# Tuning a helical minibinder against (d)CMP kinase

The target was (d)CMP kinase, an enzyme that phosphorylates cytidine nucleotides.

Target sequence: MIITISGLPGSGKTTVGRLVAKKLGLKFYSIGDLRGRMAMERGLTIDQLNEIGVKEEWTDREVDEYQKTLARKEDNFVIESRLGFHFIPDSIKIFLKVNLRTAAERIFKDQRPDEEKKANVEEILESMKKRIESDGKRYRKYYGIDNFMDGSHYDHVIDTTHLEINQVVEKIVNIAEKIRS

Starting binder, 65 residues: NEEDVERIKRRILELLKAIAEVDSDDEMQEFIRKIAKKISKINSKKVLQIYLESAKKFYRSLRDY

Predicted complex (target, then binder):
Amino acid sequence: MIITISGLPGSGKTTVGRLVAKKLGLKFYSIGDLRGRMAMERGLTIDQLNEIGVKEEWTDREVDEYQKTLARKEDNFVIESRLGFHFIPDSIKIFLKVNLRTAAERIFKDQRPDEEKKANVEEILESMKKRIESDGKRYRKYYGIDNFMDGSHYDHVIDTTHLEINQVVEKIVNIAEKIRS
Amino acid sequence: NEEDVERIKRRILELLKAIAEVDSDDEMQEFIRKIAKKISKINSKKVLQIYLESAKKFYRSLRDY
């Protein structure tokens, strides 16, 4: 059983994915964590790595090969991946939908107090919109995917806007248990 | 200066410890050890500031929500 979880920042995809994996006794993988490590190993911020990715395919290709290799060699895992539906088409494909302003508000509330200057909700929301547009251009260019948020790519779409983490986790666990039975 | 360099290094190490508390698997621990070794050899304040910003952003992404 392979579960792919996609979603935007602030949708809960990483936390939900980790908890679902724990409850089901599955391994957990995160493409977001992989990209964060890739950036730091190179002495770059994630934003700088993403800027390189606009011009150079290798940053996306390394992530793609990781996903393909993982799906070829392993079974019984949950992976947080925006394009997991594409690279692991036989997975249980889940999209965590969220209202963008609600997501920006969640990110705003989670900012560390040690930051002298904090982004406000409008700045976070605008940054998210720019990131979605940039990602959409890359996905169309490299993979022919017009809209990764289109529900037709997924087996299940869960709107997390008014749900707590535990409620989202239980919905996914119930889906998985029904399939295993 | 040397004091600023060491102060920035300590901040990076504190963030790496916080990262390890969120995700303690073997791959993450090896990554943290590699980064700590790299920054110990860096004397450029400018380069260390980039590592500091990278660590802050990575820590936030791990806790994404």

The binder faced the target mainly with its second and third helices. Its F31, I35 and F58 gathered around the target's helical M40, while its E27 and K34 formed salt bridges with the target's R37 and E41. Its C-terminal tail reached the target's loop at G10.

All structures and outcomes here were computed from models of the interface, not measured. Each step made changes to the binder and was compared with the parent, the best design up to then.

## Step 1: E27->L + M28->S

Predicted affinity was lower with E27->L + M28->S, both in helix 2. Leucine could not keep the glutamate's salt bridge to the target's R37, while position 28 only grazed that arginine before and after. The lost charge pair is a plausible cause, though neither change was tested alone.

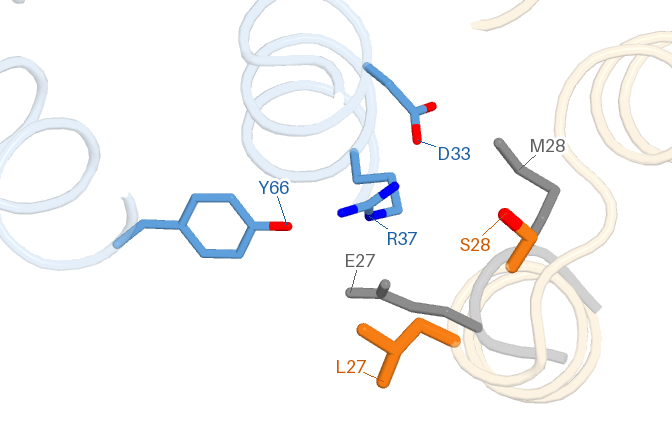
E27->L + M28->S near target D33, R37 and Y66, with old side chains gray, new ones orange and target residues blue. The close-ups each come from a single predicted structure, whose polar contacts are dashed; the text counts only contacts that most of the models share.

## Step 2: F58->L + R60->A

F58->L + R60->A, in helix 3, left predicted binding about unchanged. Leucine still touched the target's D33, G36 and M40 but no longer R37, and alanine gave up a salt bridge to target E115. New contacts elsewhere, including binder M28 against target R37, may have compensated.

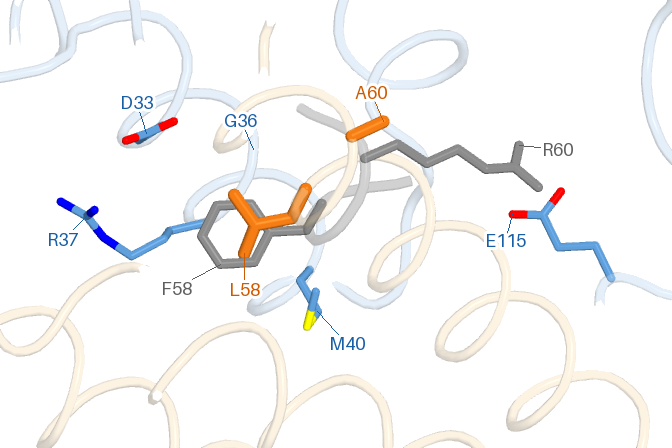
F58->L + R60->A beside target D33, G36, R37, M40 and E115.

## Step 3: R60->N

R60->N was computed to be roughly neutral. The short, uncharged asparagine lost the salt bridge to target E115 and merely brushed target R112, suggesting that this bridge was dispensable.

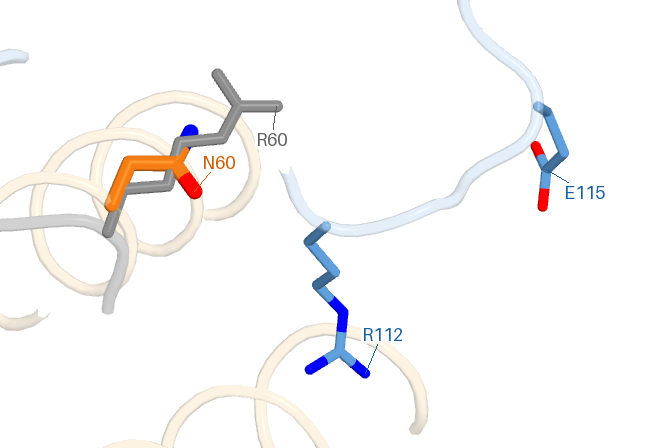
R60->N with target R112 and E115.

## Step 4: Y51->H + Y65->R

Y51->H + Y65->R brought a large predicted loss. In helix 3, the smaller histidine kept little of the tyrosine's contact with target M40 and G43. The terminal arginine left target G10 and I165 for T14, S30, G32 and a salt bridge with D33. Looser packing along helix 3 may have outweighed these new contacts, but the two effects could not be separated.

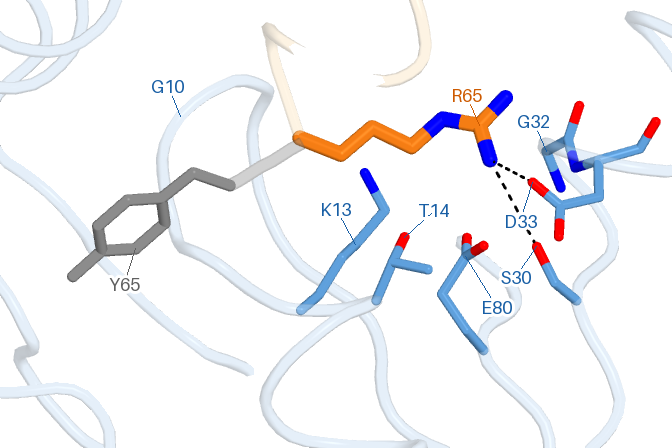
Y65->R among target G10, K13, T14, S30, G32, D33 and E80.

## Step 5: F31->M + R60->Q

With F31->M + R60->Q, the binder was much less likely to bind, by the model. Methionine touched target R37, M40 and E41, as phenylalanine had, but binder K34 lost its bridge to target E41. Glutamine dropped the bridge to target E115. Since position 60 had tolerated that loss before, suspicion falls on replacing the rigid ring at 31 with a flexible chain.

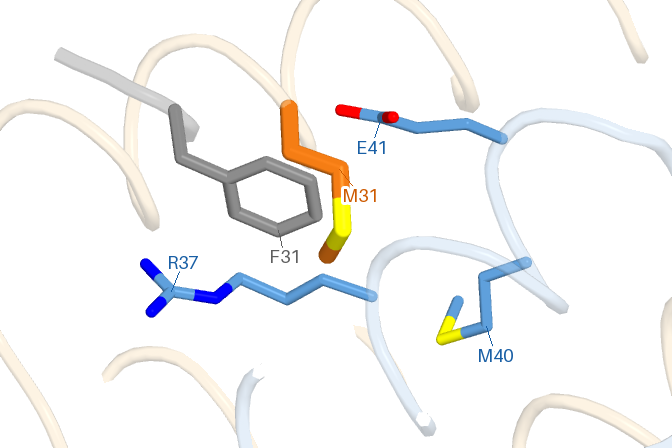
F31->M against target R37, M40 and E41.

## Step 6: F58->S

F58->S was computed to be strongly unfavorable. The ring had covered target D33, G36, R37 and M40, whereas serine hardly reached G36 and M40. Glycine leaves an open spot on a helix surface, which a small polar side chain probably could not fill.

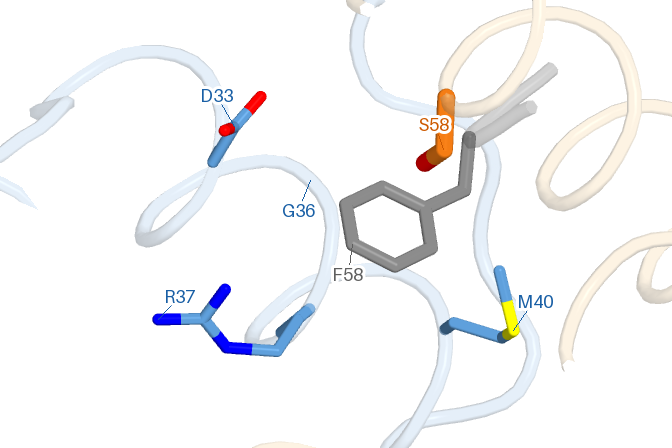
F58->S facing target D33, G36, R37 and M40.

## Step 7: K57->R + Y65->V

Predicted affinity held about level after K57->R + Y65->V. In helix 3, arginine preserved the lysine's contact with target I46 and bridge to D47, but approached the like-charged R131. Valine lost the backbone hydrogen bond to target G10 and sat loosely, hinting that the terminal tyrosine had contributed little.

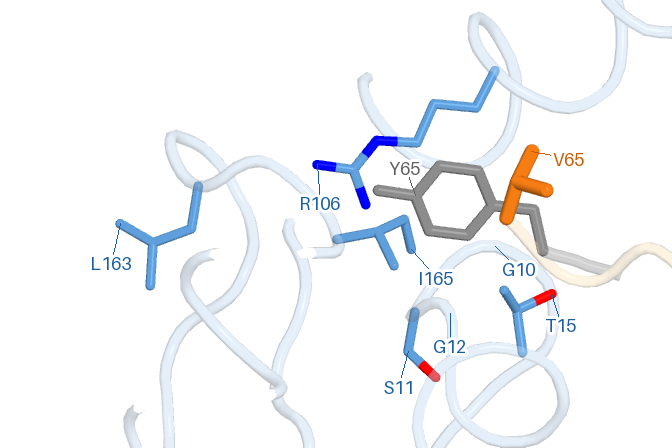
Y65->V near target G10, S11, G12, T15, R106, L163 and I165.

## Step 8: R60->H

R60->H made no real difference to predicted binding. Histidine replaced the salt bridge to target E115 with hydrogen bonds to target D110 and E115. The parent was still the starting design.

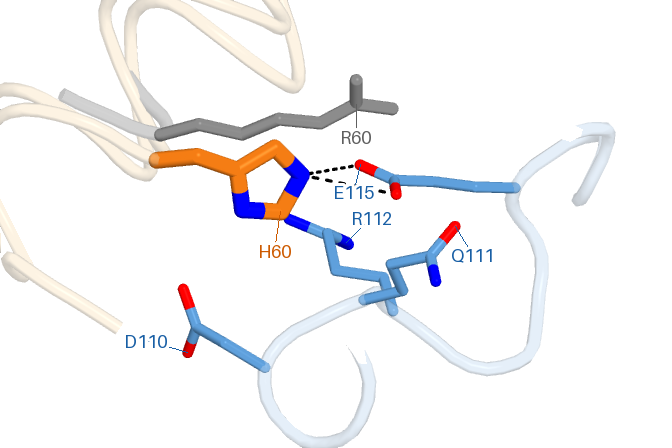
R60->H beside target D110, Q111, R112 and E115.

## Step 9: S24->R + S61->H

Predicted binding was improved by S24->R + S61->H, and this design became the parent. Loop position 24 had no lasting target contact either way. In helix 3, S61 had only skimmed target T14, whereas histidine nestled against T14, G32 and D33 and hydrogen-bonded to T14, S30 and D33. A larger polar side chain filling this polar site is the likelier explanation, although it was not isolated.

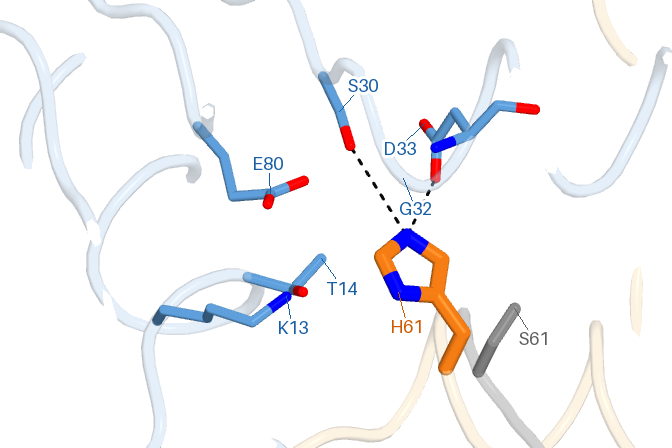
S61->H among target K13, T14, S30, G32, D33 and E80.

## Step 10: S54->A

S54->A gave much lower predicted affinity. This helix 3 serine had hydrogen-bonded to the backbone of target L44, which alanine's methyl group cannot do. Binder Y51 also lost contact with target M40. The hydroxyl probably helped pin the helix to the target's loop.

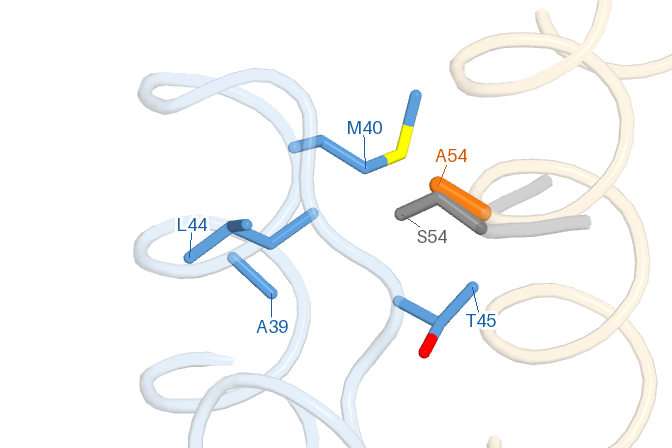
S54->A with target A39, M40, L44 and T45.

## Step 11: R11->K + S54->T

The model rated R11->K + S54->T strongly unfavorable. In helix 1, lysine kept the arginine's salt bridge to target E116. Threonine kept the bond to target L44 and added contact with A39 and M40, yet binder K34 and I35 lost hold of target E41. The extra methyl may have nudged the binder aside, but the contacts do not settle which change was responsible.

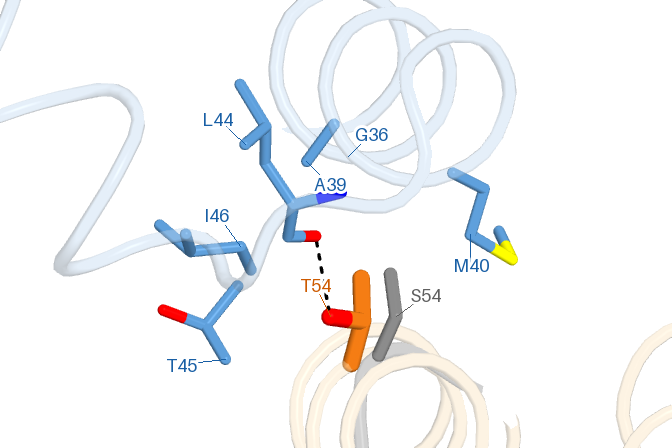
S54->T near target G36, A39, M40, L44, T45 and I46.

## Step 12: Y65->Q

Y65->Q produced a predicted gain and was carried forward. Tyrosine had rested on target I165, while glutamine lay against target T14 and G32 and hydrogen-bonded to D33. The pose shifted too, bringing binder M28 onto target R37 and binder E27 into a hydrogen bond with target Y66. Arginine had reached the same site in step 4, so the benefit may depend on the surrounding residues and new pose as well as on the amide.

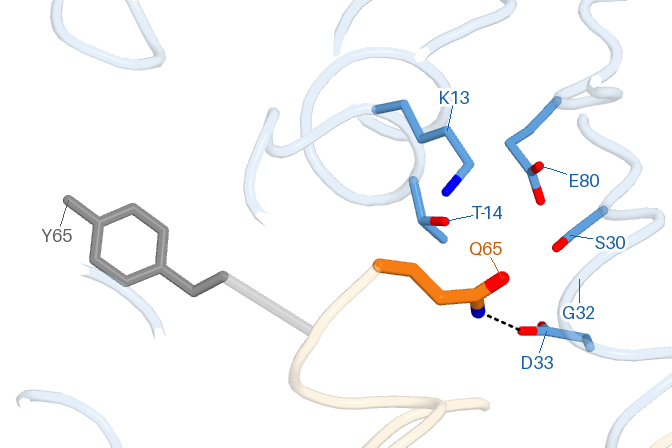
Y65->Q near target K13, T14, S30, G32, D33 and E80, with the old binder laid onto the new pose.

## Step 13: F58->L

Predicted binding was reduced by F58->L. Leucine stayed on target G36 and M40 but lost R37, probably because it offers less surface than a ring. The same change had passed without net cost in step 2, with an accompanying change and a different parent.

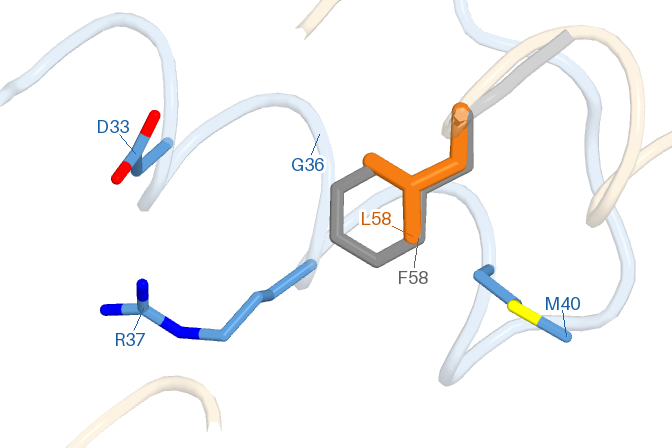
F58->L facing target D33, G36, R37 and M40.

## Step 14: F58->D

F58->D led to a large predicted loss. The model could not place this binder reliably, so its contacts are unknown. Aspartate would remove the ring from target G36, R37 and M40 and put a charge on a largely nonpolar patch, both probably costly.

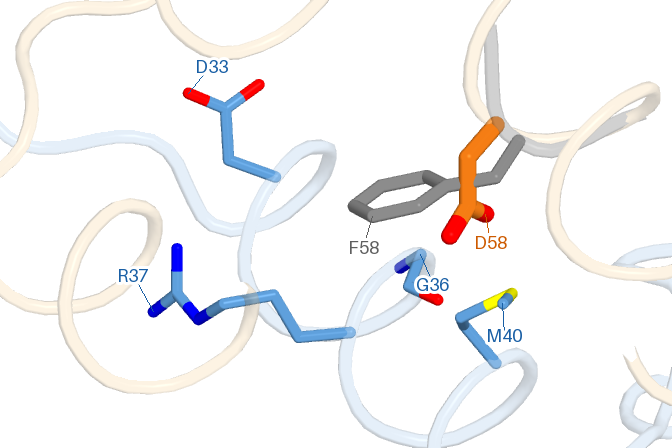
F58->D near target D33, G36, R37 and M40, with the variant laid onto the earlier design's pose.

## Step 15: K56->Y + K57->S

Predicted affinity was higher with K56->Y + K57->S, making this the new parent. In helix 3, tyrosine exchanged the lysine's salt bridge to target E116 for a hydrogen bond. Serine stayed against target T45 and added a hydrogen bond to the I46 backbone. That bond may have secured the helix beside binder S54, but the credit belongs to the pair.

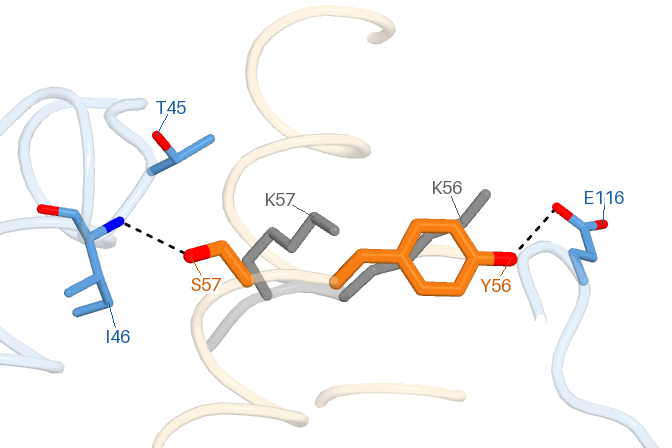
K56->Y + K57->S with target T45, I46 and E116.

## Step 16: R11->K + F31->M

R11->K + F31->M sharply reduced predicted binding. Lysine formed a salt bridge with target E116, which arginine had scarcely touched in this parent. Methionine kept target R37 and E41 but lost M40. This again points to the ring at 31, although neither change was ever tested alone.

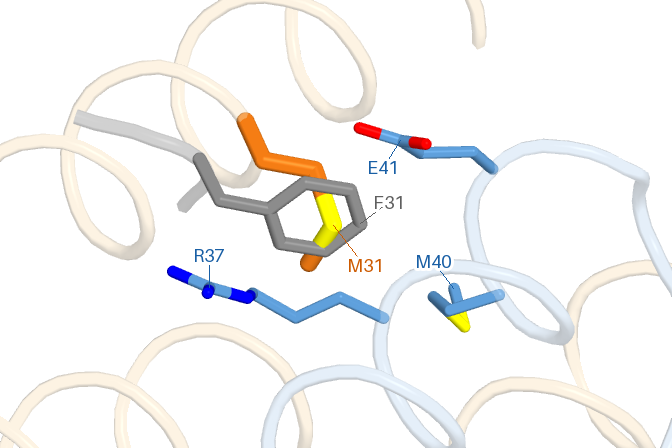
F31->M beside target R37, M40 and E41.

## The final design

The best design came from step 15. It carried S24->R, K56->Y, K57->S, S61->H and Y65->Q, with a confidently modelled interface and much higher predicted affinity than the start.

Final sequence: NEEDVERIKRRILELLKAIAEVDRDDEMQEFIRKIAKKISKINSKKVLQIYLESAYSFYRHLRDQ

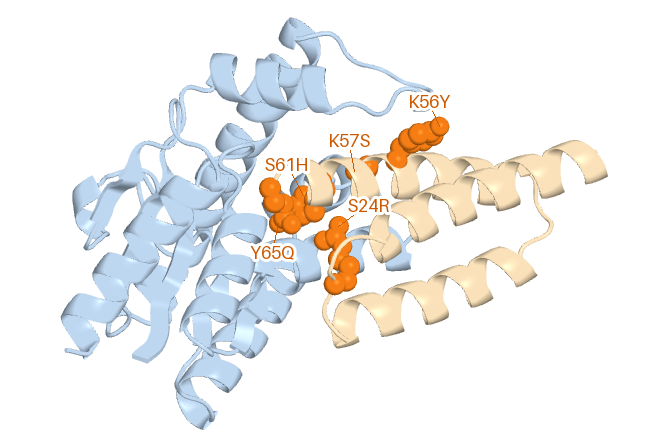
The whole final complex, with the target pale blue, the binder pale orange and side chains that differ from the start as orange spheres.

## What this target wants

The predictions favor aromatic cover over the target's helix from G36 to E41. Phenylalanine was preferred at binder position 58 and, on less direct evidence, at 31. Binder Y51 and the E27 salt bridge to target R37 also seem worth keeping.

Around this core, the model favors well-placed hydrogen bonds. Serines at binder positions 54 and 57 reached the backbone of target L44 and I46, and binder H61 and Q65 occupied the polar site around target T14, G32 and D33. Binder position 60 was permissive, and its salt bridge appeared optional.

The predictions argue most clearly against a small polar or acidic residue at binder position 58 and against removing the hydroxyl at 54. Methionine at 31, threonine at 54 and lysine at 11 deserve caution, since each appeared only in pairs with large predicted losses.